# Mutational analysis of a nanobody designed against an antibiotic biosynthesis monooxygenase

The target was an antibiotic biosynthesis monooxygenase from Myxococcia.

Target sequence: MPDSRVRVVARFAVKPEFIDAFIEAARRTMVEPTLGEPGCIEYDLCQDQAEPGRFAMIETWESADALAVHLAQESLQQAVGALMHMAAEPPTVQRLASISSAD

Starting nanobody: QVQLQESGGGLVQAGGSLRLSCAASGTIDSIGEAGWYRQAPGKERELVASINFLDLIKYADSVKGRFTISRDNAKNTVYLQMNSLKPEDTAVYYCAVVLDWGNMGPDAERYWGQGTQVTVSS

The predicted pose of the binder on its target:
Amino acid sequence: MPDSRVRVVARFAVKPEFIDAFIEAARRTMVEPTLGEPGCIEYDLCQDQAEPGRFAMIETWESADALAVHLAQESLQQAVGALMHMAAEPPTVQRLASISSAD
Amino acid sequence: QVQLQESGGGLVQAGGSLRLSCAASGTIDSIGEAGWYRQAPGKERELVASINFLDLIKYADSVKGRFTISRDNAKNTVYLQMNSLKPEDTAVYYCAVVLDWGNMGPDAERYWGQGTQVTVSS
Repeated sequence: MPDSRVRVVARFAVKPEFIDAFIEAARRTMVEPTLGEPGCIEYDLCQDQAEPGRFAMIETWESADALAVHLAQESLQQAVGALMHMAAEPPTVQRLASISSAD
Repeated sequence: QVQLQESGGGLVQAGGSLRLSCAASGTIDSIGEAGWYRQAPGKERELVASINFLDLIKYADSVKGRFTISRDNAKNTVYLQMNSLKPEDTAVYYCAVVLDWGNMGPDAERYWGQGTQVTVSS
């Protein structure tokens, strides 16, 4: 069965001195606003259990169109820009199609 | 050195469509942000659309819903799909890139293409 949902994994490597600040800012400026957006099914900021400076945003969007609207939000652009000085390396983003969870 | 080659401009009637392409070449590790700017005669150059390496997108209000920016990382190419063109869209369109992922604001160093003319006749 085709699945119109888009999965996203965004990864951040955060400088050690900014870990707590990153968590607070990312929750307030990225997670909380995004959970209220149309078509957002999952938006979960996760921390690596072995390397505390490494994070992933685990996302599920109802459709490619819902993700496109999210990526064009001015508030998201401002939030990402404000967090960029905390990054130790360039963040990365993967767009994924589910192979195993198509019900 | 980074070289930018725009293509896809031309003359089109109002209501028509064009697709611009910007191919980047040279010594490139990564592109932080790529965008399209335009300049009409007697006006200042203005942002039309931009997309950064995280796929965050900006559009000028005047083109929202009509223009779509996209990129193909394998080809180091950025596209601008322009639909429902109006005479007011007539301008030279420039591709620009920022290489530094850590500094993509208004003061960032930008590499510019030579521009491609888009003319929309009524």

All structures were modeled, and the effects on binding are estimates that have not been tested experimentally.

## Ile57 to Phe

The first candidate changed Ile57 to Phe in the nanobody's CDR2 (numbering is sequential along each chain). The Ile57 backbone had formed hydrogen bonds with the target's Gln77 and with the backbone of its Leu71.

This candidate was predicted to bind more tightly than the starting design and became the incumbent, the best design so far. Phe57 lost the bond to Gln77 but kept the one to Leu71, and it lay against the target's helical residues Ala68, Leu71 and Ala72. Small alanine side chains leave room for a broad ring, which probably added nonpolar contact.

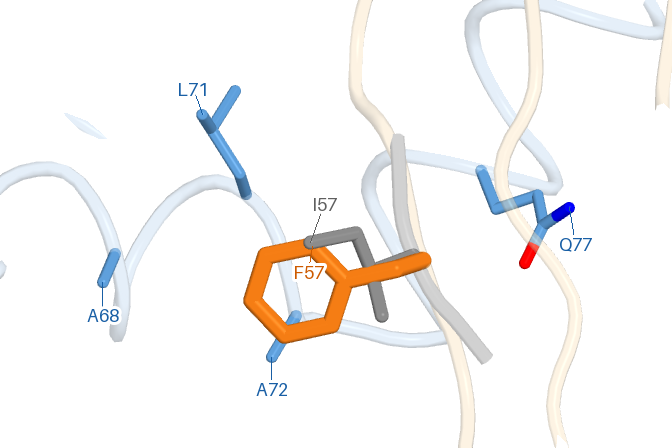
Ile57 to Phe beside target Ala68, Leu71, Ala72 and Gln77, with the old side chain in gray, the new one in orange and target residues in blue. The close-ups each come from a single predicted structure, whose polar contacts are dashed; a bond that most other predictions lack is treated as absent in the text.

## Asp55 to Arg

In CDR2, Asp55 had formed a salt bridge with the target's Arg95. Changing it to Arg gave a candidate predicted to bind much more weakly than the incumbent.

No reliable bound arrangement emerged. The charge reversal removed the salt bridge and would have placed two positive groups close together, a plausible cause of the loss.

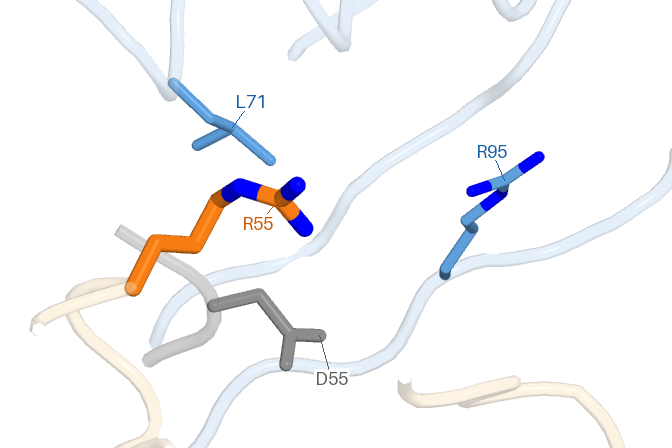
Asp55 to Arg, shown with target Leu71 and Arg95.

## Leu54 to Phe and Phe57 to Gly

These mutations enlarged one CDR2 side chain and removed another. Leu54 had touched the target's Pro91 and Val93, while Phe57 had covered Ala68, Leu71 and Ala72.

Predicted binding was far weaker, and the candidate could not be placed on the target with confidence. Glycine gave up the ring and may have loosened the loop, while Phe54 may have been too bulky. The two effects could not be separated.

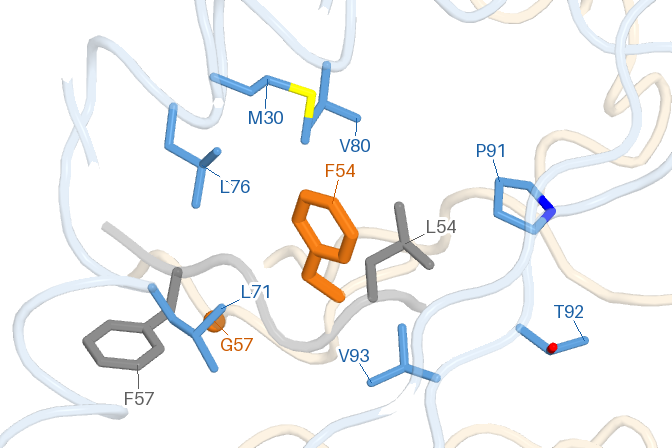
Leu54 to Phe and Phe57 to Gly, with target residues including Leu71, Val80, Pro91 and Val93.

## Leu54 to Phe and Asp55 to Phe

Adjacent CDR2 residues both became phenylalanine: Leu54, which had rested on target Pro91 and Val93, and Asp55, the partner of target Arg95.

The pair was predicted to bind much more weakly, with an uncertain binding mode. Phe55 could not supply a negative charge for Arg95, and two neighboring rings may have crowded the loop against the target.

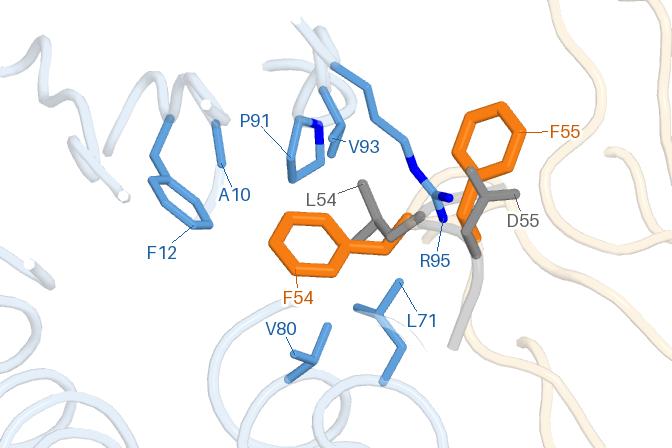
Leu54 to Phe and Asp55 to Phe near target Phe12, Pro91, Val93 and Arg95.

## Phe57 to Met and Trp101 to Val

This candidate replaced the Phe57 ring on the target's helix with Met and changed Trp101 to Val in CDR3. Trp101 had spanned the target's Met84 and its loop residues Ala87, Glu89, Pro90 and Pro91.

The result was a much weaker predicted binder with no dependable model of the complex. Valine cannot cover the area of an indole, and methionine is more flexible than phenylalanine, so either mutation could have cost nonpolar contact.

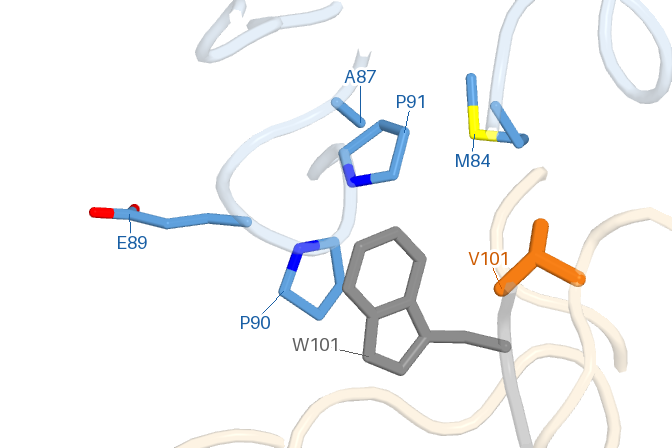
Trp101 to Val, shown with target Met84, Ala87, Glu89, Pro90 and Pro91.

## Leu54 to Glu and Leu56 to Glu

Two CDR2 leucines were changed to glutamate. Leu54 had contacted target Pro91 and Val93, and Leu56 had sat among target Leu71, Leu76, Gln77 and Val80.

Binding was predicted to be far weaker than the incumbent's, and the candidate's position on the target was unresolved. Both sites were largely nonpolar, so the carboxylates would probably have had to shed water without gaining a compensating partner.

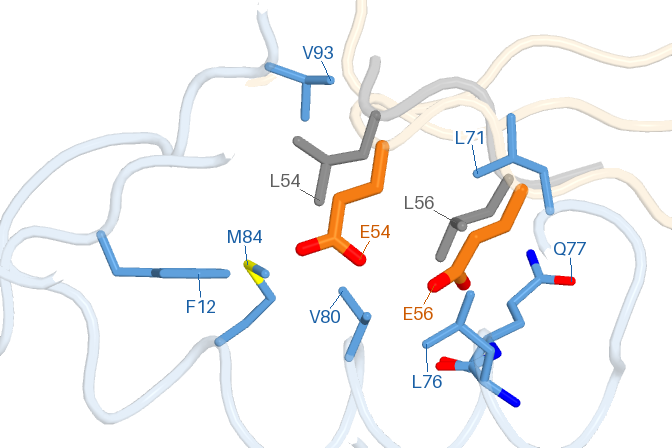
Leu54 to Glu and Leu56 to Glu, overlaid on the earlier design's pose, with target residues including Leu71, Leu76, Val80 and Val93.

## Leu56 to Tyr and Phe57 to Val

Both mutations fell where CDR2 met the target's helices, Leu56 at Leu71, Leu76, Gln77 and Val80, and Phe57 at Ala68, Leu71 and Ala72.

The candidate was predicted to bind more weakly, and its modeled placement was unreliable. Tyrosine may have been too large for the space leucine filled, and valine too short to replace the ring, but neither was tested alone.

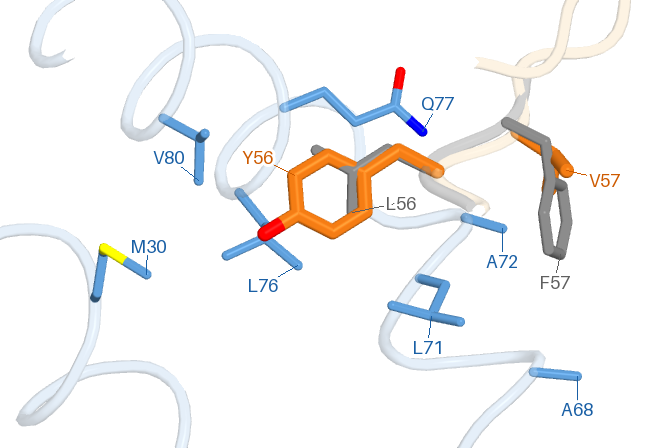
Leu56 to Tyr and Phe57 to Val, with target residues including Ala68, Leu71, Leu76 and Val80.

## Phe53 to Ile and Leu56 to Ser

In CDR2, Phe53 had lain against the target's Pro90 and Pro91, and Leu56 against its Leu71, Leu76, Gln77 and Val80. They became Ile and Ser, respectively.

Much weaker binding was predicted, without a trustworthy bound structure. The small, polar serine probably left the nonpolar site of Leu56 unfilled, although branching close to the backbone at Ile53 may also have contributed.

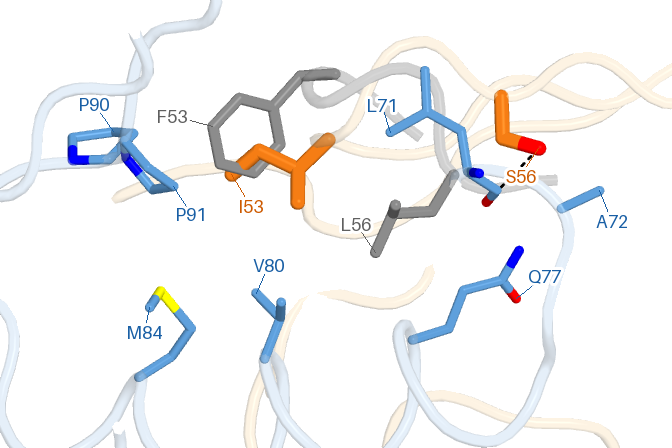
Phe53 to Ile and Leu56 to Ser, with target residues including Leu71, Val80, Pro90 and Pro91.

## Asn52 to Phe and Phe53 to Leu

This candidate changed Asn52, which had no persistent target contact, to Phe, and its CDR2 neighbor Phe53, which had touched target Pro90 and Pro91, to Leu.

It was predicted to bind much more tightly and became the incumbent, with both mutations added to Phe57. Phe52 reached the target's Gln77, and Leu53 met its Val80, Met84 and Pro91. The nanobody's Leu54 left Val93 and gained Phe12, Val80 and Thr92, while its Trp101 lost Pro91. CDR2 appeared to have settled more fully into the nonpolar surface between helix and strands, though neither mutation could be credited individually.

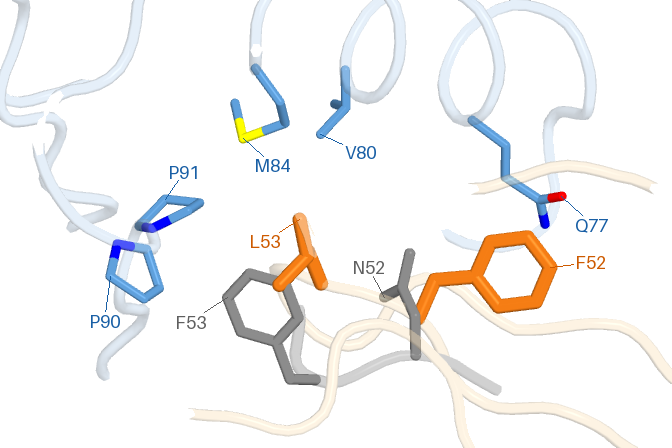
Asn52 to Phe and Phe53 to Leu, shown with target Gln77, Val80, Met84, Pro90 and Pro91.

## Leu54 to Tyr and Lys58 to Arg

In the new incumbent, Leu54 lay among target Phe12, Val80, Pro91 and Thr92, whereas Lys58, also in CDR2, only grazed target Glu74 and Gln77. These residues became Tyr and Arg.

The candidate was predicted to bind far more weakly and yielded no convincing complex. Since Arg58 preserved the charge at a marginal contact, the likelier cause was the large, hydroxyl-bearing ring in the space occupied by Leu54.

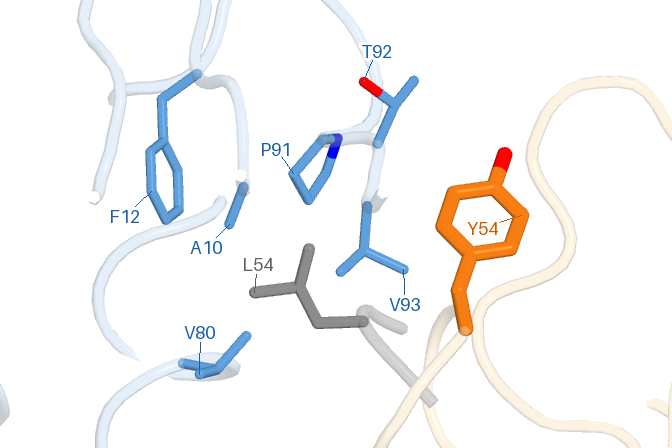
Leu54 to Tyr, overlaid on the earlier design's pose, with target residues including Phe12, Val80, Pro91 and Thr92.

## Ser30 to Asp and Leu54 to Phe

Ser30 to Asp altered a CDR1 residue that had touched the target's Pro90. It was paired with Leu54 to Phe, at the site formed by target Phe12, Val80, Pro91 and Thr92.

Predicted binding again became much weaker, and the orientation on the target was uncertain. Crowding by Phe54 was a plausible cause, though a new charge beside the nonpolar Pro90 could also have mattered.

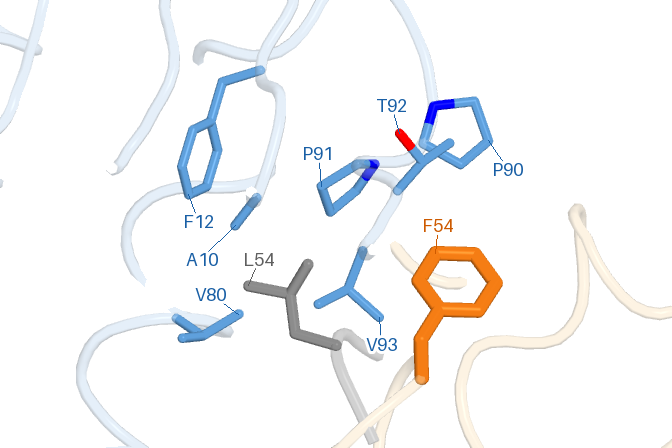
Leu54 to Phe, overlaid on the earlier design's pose, with target residues including Phe12, Val80, Pro90 and Pro91.

## Leu54 to Gln and Trp101 to Ile

Glutamine replaced Leu54 next to target Phe12, Val80, Pro91 and Thr92. Isoleucine replaced Trp101, which had covered target Met84, Ala87, Glu89 and Pro90.

Together they were predicted to make binding much weaker, and no bound geometry could be trusted. Gln54 would have put a polar amide in a mostly nonpolar site, and Ile101 offered far less surface than tryptophan. Either could explain the result.

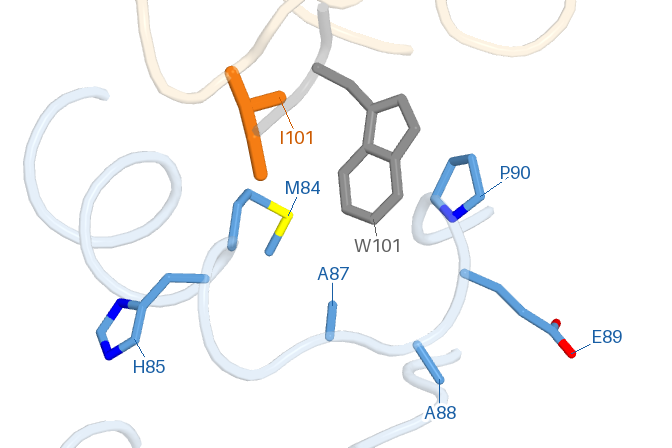
Trp101 to Ile, overlaid on the earlier design's pose, with target residues including Met84, Ala87, Glu89 and Pro90.

## Leu99 to Pro and Met104 to Val

Both mutations were in CDR3. Leu99 had made no lasting target contact, and Met104 had only brushed the target's Gly81.

Tighter binding was predicted, and the candidate became the incumbent with both mutations retained. Pro99 still made no steady contact and Val104 remained marginal at Gly81, but the nanobody's Trp101 gained target Ala88. Direct contacts at the mutated sites did not explain the gain. Proline and valine restrict backbone motion and may have steadied the loop carrying Trp101.

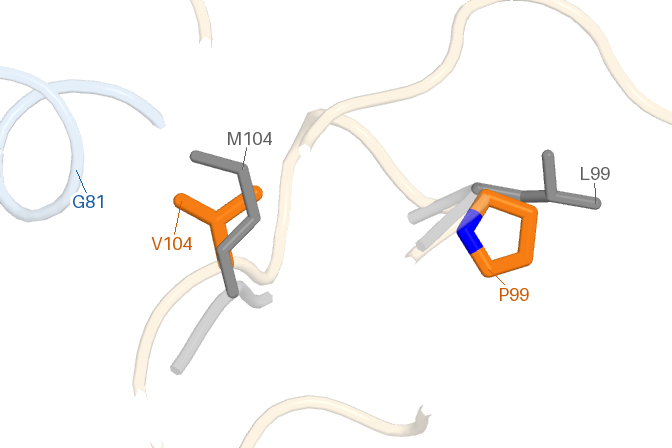
Leu99 to Pro and Met104 to Val, shown with target Gly81.

## Phe57 to Tyr and Val104 to Ile

This candidate added a hydroxyl to Phe57, on target Ala68, Leu71 and Ala72, and lengthened Val104, which had lightly touched target Gly81.

It was predicted to bind more weakly than the incumbent. Tyr57 kept the earlier contacts and added a hydrogen bond to the Ala68 backbone, Ile104 rested against Gly81, and the nanobody's Leu56 gained contact with target Val80. These contacts did not account for the decline, although removing water from the hydroxyl may have cost more than its bond returned.

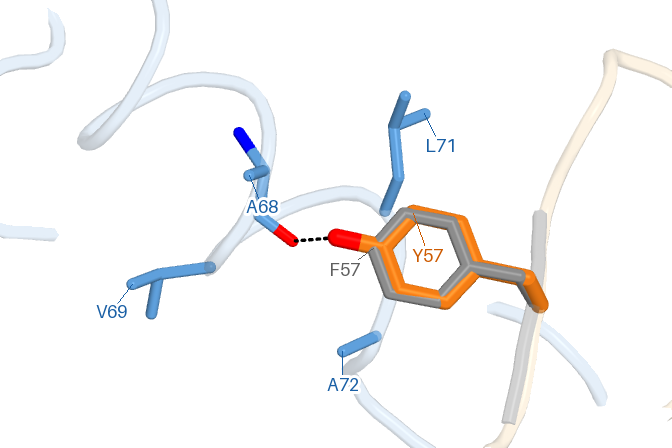
Phe57 to Tyr beside target Ala68, Val69, Leu71 and Ala72.

## Gly32 to Ala and Phe57 to Thr

Gly32, a CDR1 residue without steady target contact, became Ala. At the same time, Thr replaced the Phe57 ring on target Ala68, Leu71 and Ala72.

The prediction was for weaker binding. Thr57 retained the backbone hydrogen bond to Leu71 but none of the ring's packing, and Ala32 formed no stable contact. The nanobody's Ser30 lost target Pro90, while its Leu56 gained target Val80. Loss of the ring was the simplest explanation, though Ala32 may have shifted CDR1.

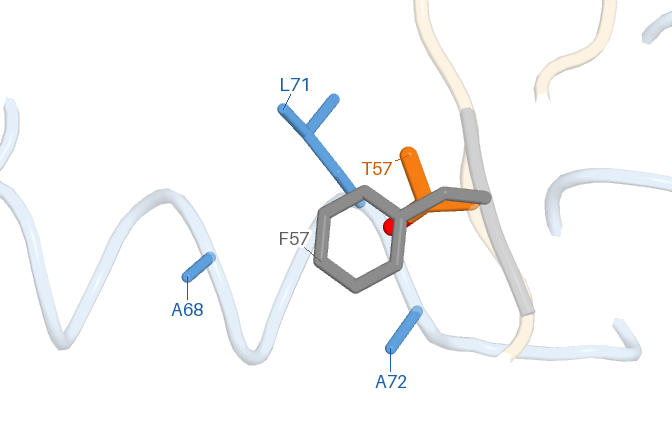
Phe57 to Thr, shown with target Ala68, Leu71 and Ala72.

## Leu54 to Phe

Leu54, in contact with target Phe12, Val80, Pro91 and Thr92, was here changed to Phe with no accompanying mutation.

This candidate was predicted to bind much more weakly. Of those partners, Phe54 kept only Pro91. The nanobody's Val104 settled against target Gly81, but Ser30 lost target Pro90, and Phe57 lost both target Ala68 and its backbone bond to Leu71. The ring apparently failed to fit and displaced the surrounding interface, which may also help explain the earlier candidates carrying Phe54.

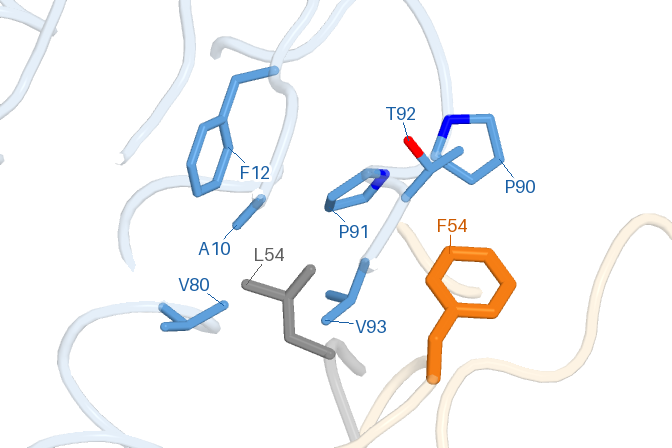
Leu54 to Phe, with target residues including Phe12, Val80, Pro90, Pro91 and Thr92.

## Final design

The best design combined Asn52 to Phe, Phe53 to Leu, Phe57 from the first candidate, Leu99 to Pro and Met104 to Val. It was predicted to bind much more tightly than the starting nanobody, with a confidently modeled interface.

Final sequence: QVQLQESGGGLVQAGGSLRLSCAASGTIDSIGEAGWYRQAPGKERELVASIFLLDLFKYADSVKGRFTISRDNAKNTVYLQMNSLKPEDTAVYYCAVVPDWGNVGPDAERYWGQGTQVTVSS

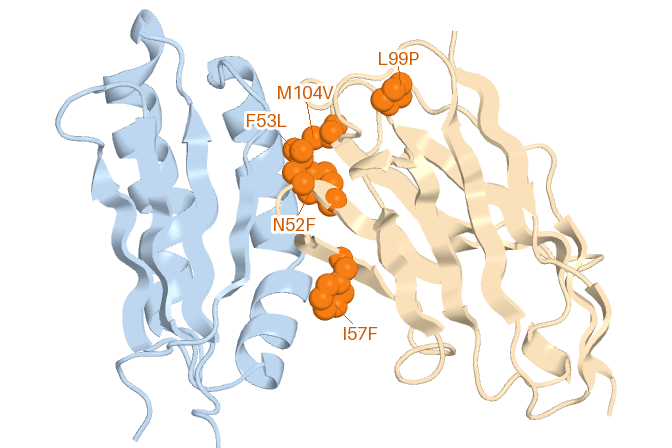
The final complex, with the target in pale blue, the nanobody in pale orange and side chains that differ from the start as orange spheres.

## What the predictions favor

The predictions favored a largely nonpolar CDR2 matched closely to the target's shape. Leucine suited position 53, against target Val80, Met84 and Pro91, when paired with Phe52 against Gln77 and Val80. Position 54 called for leucine among target Phe12, Val80, Pro91 and Thr92, and position 56 for leucine among Leu71, Leu76 and Gln77. Position 57 favored phenylalanine over target Ala68, Leu71 and Ala72, with its backbone bonded to Leu71.

In CDR3, the broad Trp101 ring covered target Met84 and the loop from Ala87 to Pro90, possibly supported by Pro99 and Val104. Elsewhere, Ser30 touched target Pro90, Lys58 formed a salt bridge with target Glu74, and Asp55 lay against target Val93 without its original salt bridge.

The clearest changes to avoid, each tested alone, were Phe at position 54 and Arg at position 55. Paired mutations also argued, less directly, against polar, charged or aromatic replacements for Leu54 and Leu56, and against shrinking Phe57 or Trp101.